# Editing a nanobody against ZapA

The target is the bacterial cell division protein ZapA.

Target sequence: MAKANSQVQGIAVQIFGEEYLIAERDAVKVQKIASYVDEKMREIDEQHPGRIPASKLAVLAAMTIADELLNALGEQNRLAETAQENLQRLTELVDARASMVTERVEDLSASRRRWREEERQPDYSTVE

Starting nanobody, numbered sequentially along the chain: QVQLVESGGGMVQPGGSLRLSCAASGFTLEFYSMSWVRRAPGKGPEWVSTIRGLFGNTYYADSVKGRFTISRDNAKNTLYLQMNSLKPEDTALYYCAREGSIFGGPRSYSHWGQGTQVTVSS

Predicted structure:
């Protein structure tokens, strides 16, 4: 069964004028990743045309990606915090009628809060 | 080669709805943080909403939260702003803007459209 599908061919992509062979089966995904990196390298290069070696442009593009990842993780933490607050509110409504159920939910909620600490979300509300 | 063209503005009564579009060309919209910014008569620019980069997190000014929705159609390379429950205070020229590189200075916009007028009056 399906052993033929384990044959992996390199997918050729172009990034900042150089070709790479990538071992991956999802050609659409690999091309999107390559296009993203290529566009970020070119965006940075446009600020200093021809002055930054491609290897340093790649590092700066990686920093852009890392920045986006850290911001997305911060948003994920805020969503988890909101879900925890909604659960607490539901627990309080139930507590008016069934306190023993409320105590179990509070124990679970306290566990989650210790595990998922607050993290500041990047602030896009300021505009010059 | 980078272009942003807004459309969908117009005149609408208070409580009405409009959907703004921003057609992008010369870059892959999905890869950039994109914002709507508005300028009311006699006032400076006011940030409205942002959809952020590849991950697509959305953010809103307090004045529009719950009434406006930023979105994009990556296949069409187009940004949208759905505006509901419009108020006279929402009357402004609305611009689509692309956020510049994090290495080009703090919270700046590298490219702007020409704007589309939204007028909310009875």
């Amino acid at each position: 069964m399906a052993k033929a599908n384990s044959q992996v061919q390199g997918i050729a992509v172009q990034i900042f004028g150089e070709e790479y062979l990538i071992a991956e089966r999802d050609a659409v995904k690999v091309q999107k990743i390559a296009s993203y990196v290529d566009e970020k390298m070119r965006e940075i290069d446009e600020q200093h045309p021809g002055r930054i070696p491609a290897s340093k442009l790649a590092v700066l593009a990686a920093m852009t990606i890392a920045d986006e990842l850290l911001n997305a993780l911060g948003e994920q933490n805020r969503l988890a915090e909101t879900a925890q607050e909604n659960l607490q509110r539901l627990t309080e409504l139930v507590d008016a009628r069934a306190s023993m159920v409320t105590e179990r939910v509070e124990d679970l909620s306290a566990s989650r809060r210790r595990w998922r600490e607050e993290e500041r979300q990047p602030d896009y509300s300021t505009v010059e | 080669q980078v272009q942003l063209v807004e459309s969908g503005g117009g005149m609408v009564q208070p409580g009405g709805s409009l959907r703004l579009s921003c057609a992008a060309s010369g870059f892959t919209l999905e890869f950039y943080s994109m914002s709507w910014v508005r300028r009311a008569p006699g006032k400076g620019p006011e940030w409205v909403s942002t959809i952020r980069g590849l991950f697509g997190n959305t953010y809103y000014a307090d004045s529009v939260k719950g009434r406006f929705t930023i979105s994009r159609d990556n296949a069409k390379n187009t940004l949208y702003l759905q505006m509901n429950s419009l108020k006279p205070e929402d009357t402004a020229l609305y611009y689509c803007a692309r956020e510049g590189s994090i290495f080009g200075g703090p919270r700046s916009y590298s490219h702007w459209g020409q704007g589309t007028q939204v007028t909310v009056s009875s």

All structures here are computed models, and the effects on binding are predicted from them, not measured.

## Step 1: Y32W

The binder's Tyr32, in CDR1, hydrogen-bonds to target Glu39 and rests against Glu43. In the model, Y32W makes the binder stickier toward ZapA, and the variant becomes the baseline.

Tryptophan keeps the hydrogen bond and spreads across target Glu39, Lys40 and Glu43. The pose shifts, and binder Ser101 trades packing against Glu43 for a hydrogen bond. Broader coverage of this helix probably explains the gain.

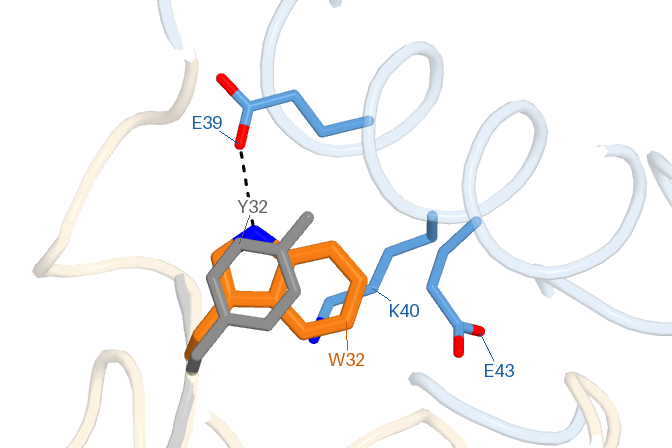
Y32W beside target Glu39, Lys40 and Glu43, with the old side chain gray, the new one orange and target residues blue. Each close-up shows one of several predicted models, with close polar atoms joined by dashes; the description keeps to bonds found in a majority of the models.

## Step 2: E30D

Glu30, also in CDR1, forms a salt bridge with target Lys32. With E30D, the binder's predicted hold loosens, so we keep glutamate.

Aspartate only grazes the lysine. It has the same charge but is one methylene shorter, which apparently matters in this pose.

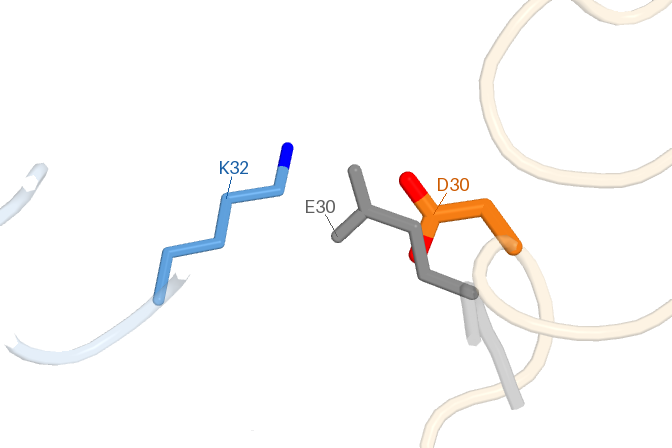
E30D beside target Lys32.

## Step 3: T28I, F31L and I102G

In CDR1, Thr28 hydrogen-bonds to target Glu39, while Phe31 lies across target Lys32, Ser35, Tyr36 and Glu39 and makes a backbone hydrogen bond to Lys40. Ile102, in CDR3, leans on target Asp67. The triple variant is predicted to bind far less avidly than the baseline and is dropped.

No reliable pose emerges. Each edit removes a hydroxyl or some packing surface, and we cannot apportion the blame.

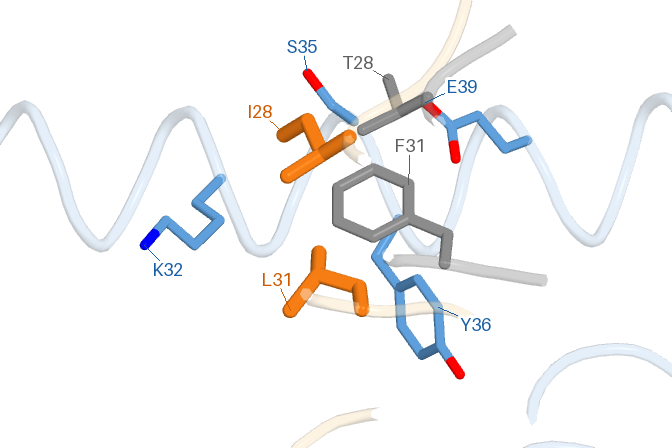
F31L and T28I with target Lys32, Ser35, Tyr36 and Glu39.

## Step 4: F31D

Here only binder Phe31 changes, the ring covering the target helix from Lys32 to Glu39. Compared with the baseline, F31D shows a large loss of predicted affinity and is discarded.

The binder can no longer be placed with confidence. Aspartate likely gives up the ring's packing while bringing a negative charge near target Glu39.

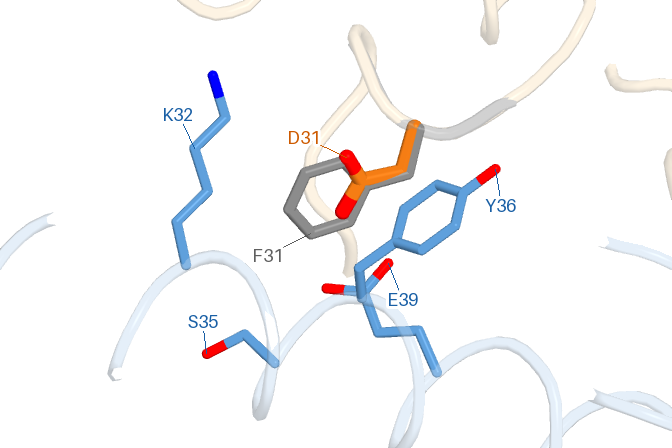
F31D laid onto the baseline pose, with target Lys32, Ser35, Tyr36 and Glu39.

## Step 5: E30I

This edit replaces binder Glu30, the partner of target Lys32, with a branched hydrocarbon. Grafting E30I onto the baseline loosens its modelled grip, and glutamate stays.

Isoleucine hardly reaches the lysine. The pose shifts and framework Trp47 meets target Tyr124, but that seems not to repay the lost salt bridge.

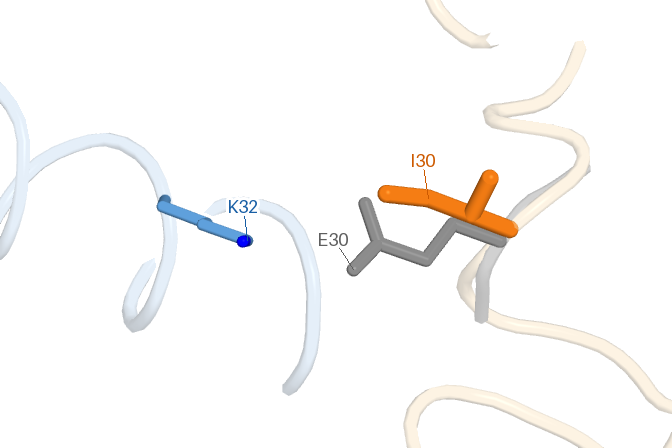
E30I beside target Lys32.

## Step 6: I102N

Binder Ile102 sits against target Asp67. Computationally, I102N leaves the binder about as sticky as before, and the baseline stands.

Asparagine just brushes Asp67. In the shifted pose, binder Phe103 takes up that contact while leaving target Ile44 and Leu60, and binder Phe55 leaves target Leu69. CDR3 may be absorbing the change by repacking.

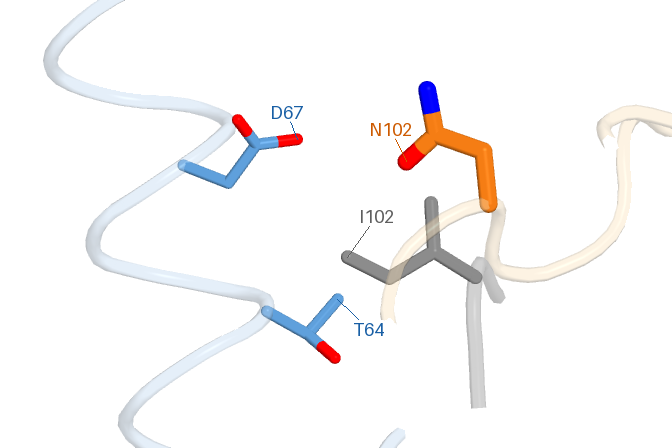
I102N near target Thr64 and Asp67.

## Step 7: E30D, F31L and S108E

Binder Glu30 pairs with target Lys32, Phe31 covers the adjoining helix face, and CDR3's Ser108 has no consistent partner. With these edits, the computed hold loosens sharply, and none is kept.

There is no trustworthy pose to inspect. F31L, shared with step 3, is a natural suspect, but E30D hurts alone and S108E is untested separately.

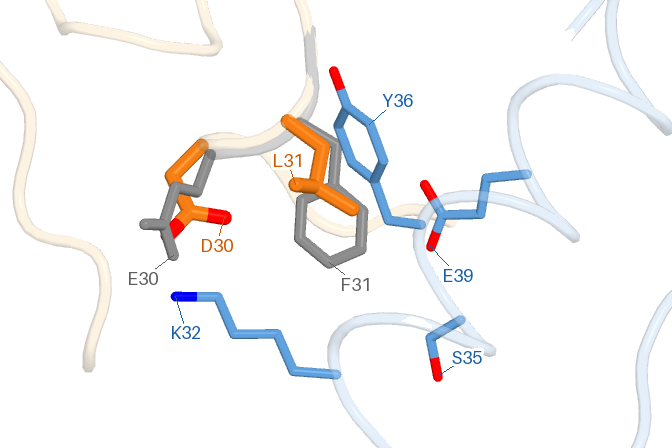
F31L and E30D laid onto the baseline pose, with target Lys32, Ser35, Tyr36 and Glu39.

## Step 8: F31R

Arginine now replaces binder Phe31 amid target Lys32, Ser35, Tyr36 and Glu39. The F31R variant is expected to bind far less avidly than the baseline, so phenylalanine remains.

Again the model settles on no convincing pose, although arginine could in principle pair with Glu39. Since both charges fare badly, this patch probably prefers a flat, nonpolar surface.

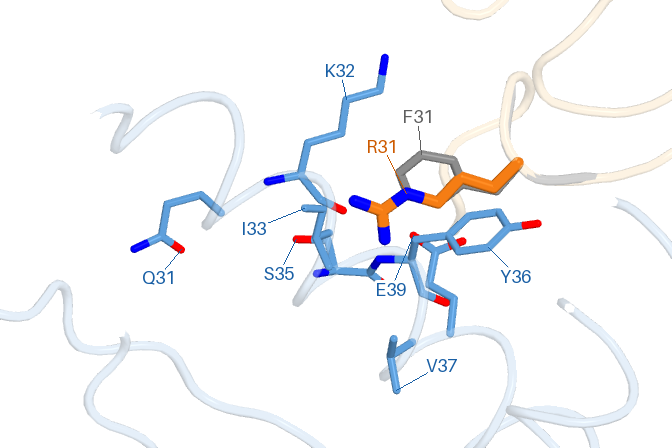
F31R laid onto the baseline pose, with the target stretch including Lys32, Ser35, Tyr36 and Glu39.

## Step 9: G53P, G100L and G105Q

Gly53, in CDR2, makes no steady contact, while CDR3's Gly100 and Gly105 skim target Glu43 and Gln47, respectively. Compared with the baseline, the binder carrying all three edits gains predicted affinity and becomes the new baseline.

Leu100 packs against target Glu43 and Gln47, while Pro53 grazes target Glu68 and Gln105 grazes His48. As the pose shifts, binder Arg98 forms a salt bridge with Glu43, and binder Ser101 moves its hydrogen bond from Glu43 to Glu68. Binder Ile102 exchanges target Asp67 for Ile44, and binder Phe55 loses target Leu69. Added packing and stiffer loops are both plausible causes, but no single edit can take the credit.

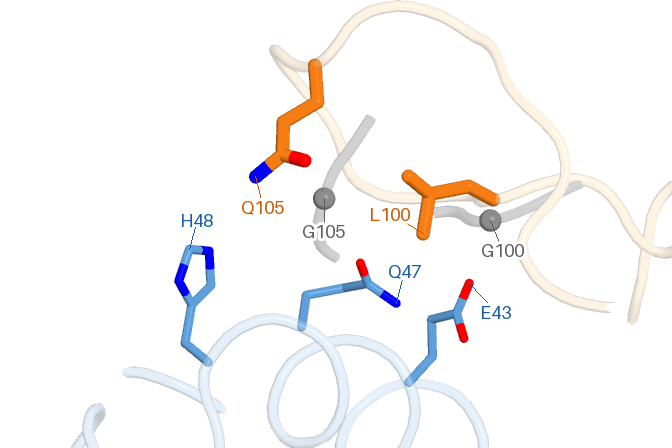
G100L and G105Q with target Glu43, Gln47 and His48.

## Step 10: Y59E

Tyr59, in CDR2, rests on target Gln121. Grafting Y59E onto the baseline leaves its predicted grip essentially unchanged, and the edit is not adopted.

Glutamate finds no stable partner, and the shifted pose loses the bond from binder Ser101 to target Glu68. Neither lost contact appears essential.

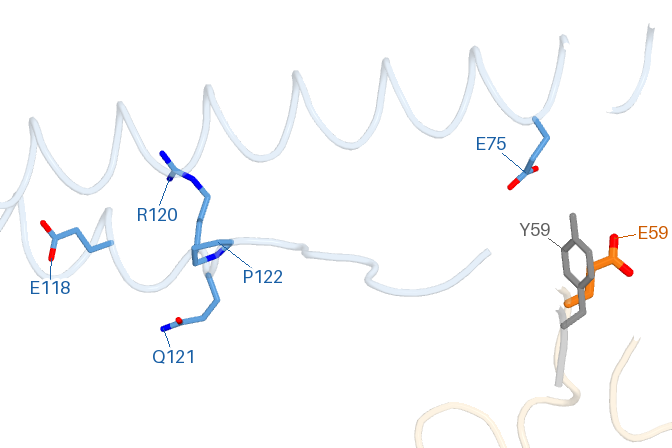
Y59E with target Glu75, Glu118, Arg120, Gln121 and Pro122.

## Step 11: S110P

Ser110, in CDR3, hydrogen-bonds to target Glu43. In the model, S110P renders the binder neither noticeably more nor less sticky, so serine stays.

Proline only lightly touches target Glu43 and Gln47, and binder Ser101 loses its bond to target Glu68. Binder His111 now hydrogen-bonds to Glu43, perhaps compensating.

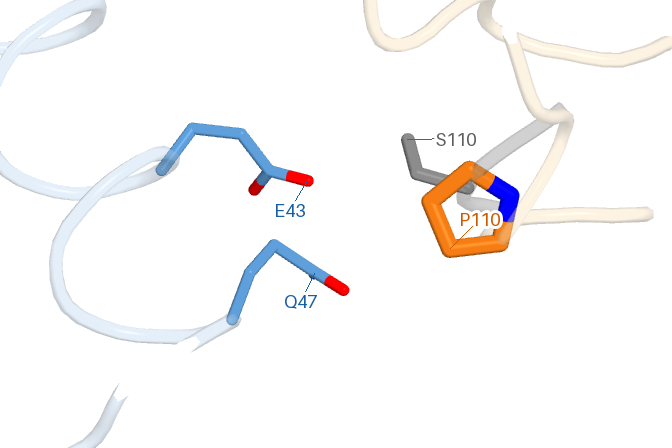
S110P near target Glu43 and Gln47.

## Step 12: F27V, R98K and F103L

CDR1's Phe27 grazes target Glu39. In CDR3, Arg98 pairs with target Glu43, and Phe103 covers target Met63, Thr64 and Asp67, with a backbone hydrogen bond to Thr64. With these edits, the predicted hold is about the same, and the baseline stands.

Val27 remains peripheral, Lys98 keeps the salt bridge, and Leu103 keeps everything but the Thr64 packing. Binder Ile102 moves from target Gln47 to Glu43, and binder Ser101 and Ser110 lose hydrogen bonds. Preserving charge and hydrophobicity seems sufficient here.

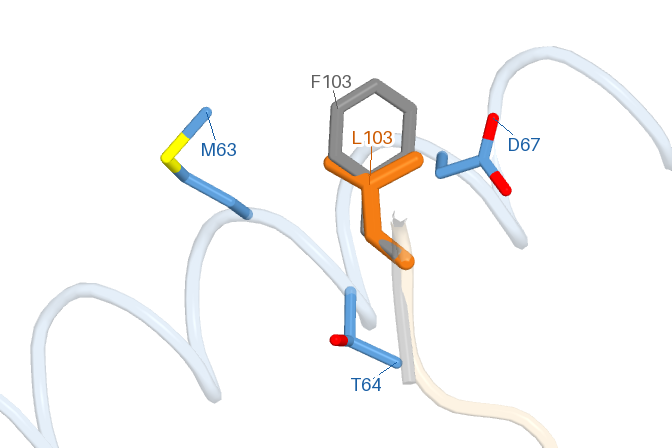
F103L against target Met63, Thr64 and Asp67.

## Step 13: T58I

Thr58, in CDR2, has no lasting contact with ZapA. The T58I variant is expected to bind about as well as the baseline and is set aside.

Isoleucine is equally uninvolved, which probably explains the result, although neighbouring Tyr59 gains packing against target Glu75.

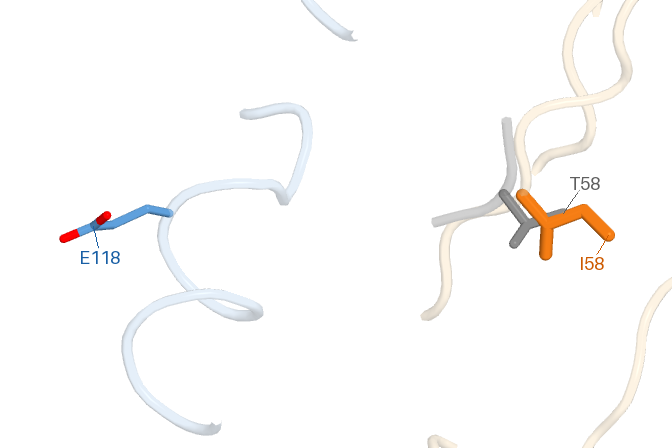
T58I with target Glu118.

## Step 14: E30D, W32Y and I102F

Binder Glu30 pairs with target Lys32, Trp32 spans target Glu39, Lys40 and Glu43, and Ile102 sits on target Ile44 and Gln47. Relative to the baseline, this combination loses predicted affinity and is dropped.

Asp30 keeps the salt bridge this time, and Tyr32 keeps the Glu39 hydrogen bond with less packing. Phe102 spreads over target Glu43, Ile44, Gln47 and Thr64. In the shifted pose, binder Tyr59 and Ser101 gain contacts, but Arg98, Ser101 and Ser110 lose polar links to target glutamates. The bulkier ring may displace CDR3, though nothing isolates its effect.

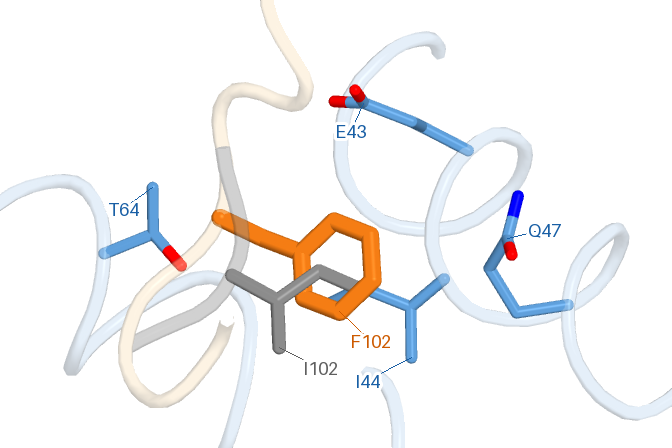
I102F among target Glu43, Ile44, Gln47 and Thr64.

## Step 15: W32Y

Binder Trp32 hydrogen-bonds to target Glu39 and packs against Glu39, Lys40 and Glu43. Grafting W32Y alone onto the baseline improves its predicted grip, and we carry it forward.

Tyrosine retains all of this except the Lys40 packing. The pose shifts and binder Tyr59 meets target Glu75, while binder Phe31, Arg98 and Ser101 lose polar links to target Lys40, Glu43 and Glu68, respectively. These contacts do not readily explain the gain. Because this reverses step 1, the preferred ring apparently depends on the intervening glycine replacements.

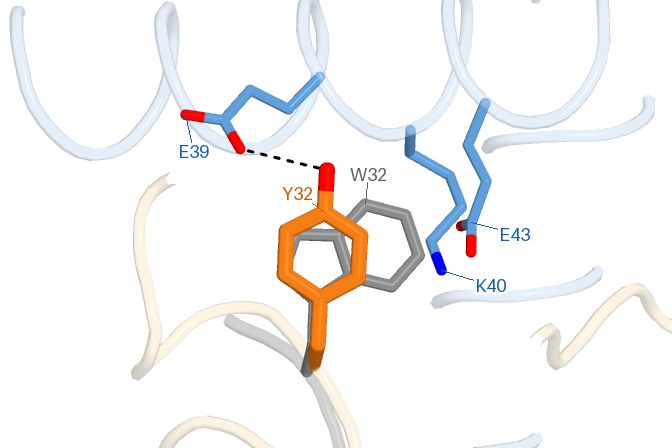
W32Y beside target Glu39, Lys40 and Glu43.

## Step 16: F31P, P53E and R98G

Binder Phe31 still covers target Lys32, Ser35, Tyr36 and Glu39. Pro53 now rests on target Glu68, and Arg98 merely skims target Glu43 and Glu46. In the model, these edits make the binder far less sticky, and the baseline stands.

No dependable pose results. Losing the ring is a likely cause, but repulsion between binder Glu53 and target Glu68, or a floppier CDR3, could contribute.

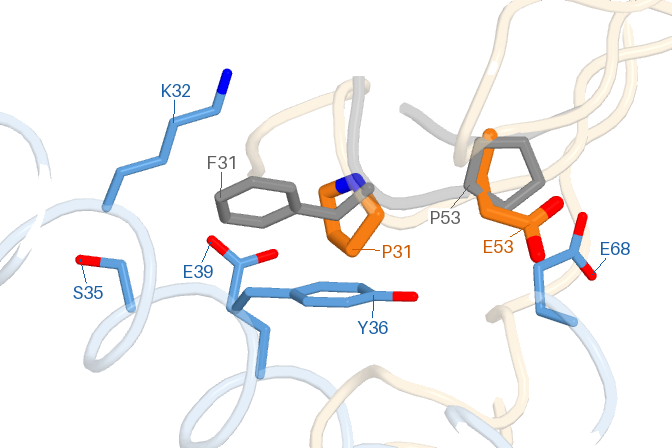
F31P and P53E laid onto the baseline pose, with target Lys32, Ser35, Tyr36, Glu39 and Glu68.

## What ZapA wants from a binder

The best design is the step 15 baseline, which differs from the start by G53P, G100L and G105Q. It is predicted to bind far better than the starting nanobody, with a confidently modelled interface.

Final sequence: QVQLVESGGGMVQPGGSLRLSCAASGFTLEFYSMSWVRRAPGKGPEWVSTIRPLFGNTYYADSVKGRFTISRDNAKNTLYLQMNSLKPEDTALYYCARELSIFGQPRSYSHWGQGTQVTVSS

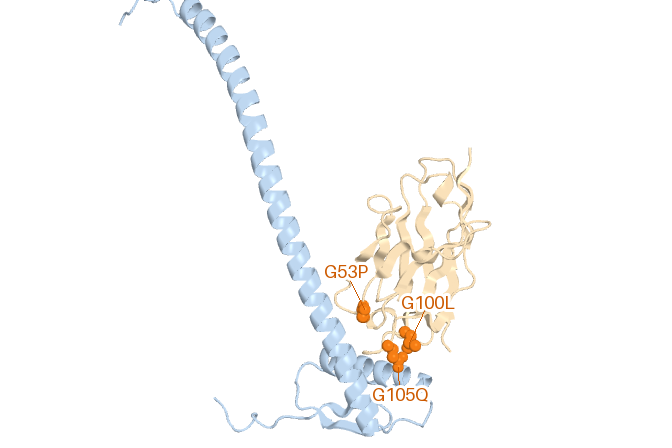
The final complex, with ZapA pale blue, the binder pale orange and side chains that differ from the start as orange spheres.

The predictions favor a CDR1 fitted along ZapA's helix from Lys32 to Glu43. Binder Phe31 supplies the central packing, Glu30 reaches target Lys32, and Thr28 and an aromatic residue at 32 hydrogen-bond to target Glu39. Tyrosine suits that position better than tryptophan in the final background.

They also favor binder Pro53, Leu100 and Gln105 as a set, with the proline against target Glu68 and the leucine against target Glu43 and Gln47. Hydrophobic CDR3 residues at 102 and 103 meet target Ile44 and Met63, though this region is more forgiving, tolerating Asn102 in an earlier baseline and Leu103 in combination. CDR2 adds a salt bridge from Arg52 to target Glu68 and packing against target Tyr36, Glu75 and Gln76.

Above all, the predictions argue against replacing binder Phe31, especially with a charged residue. They also disfavor shortening or neutralizing Glu30 and, more tentatively, enlarging Ile102.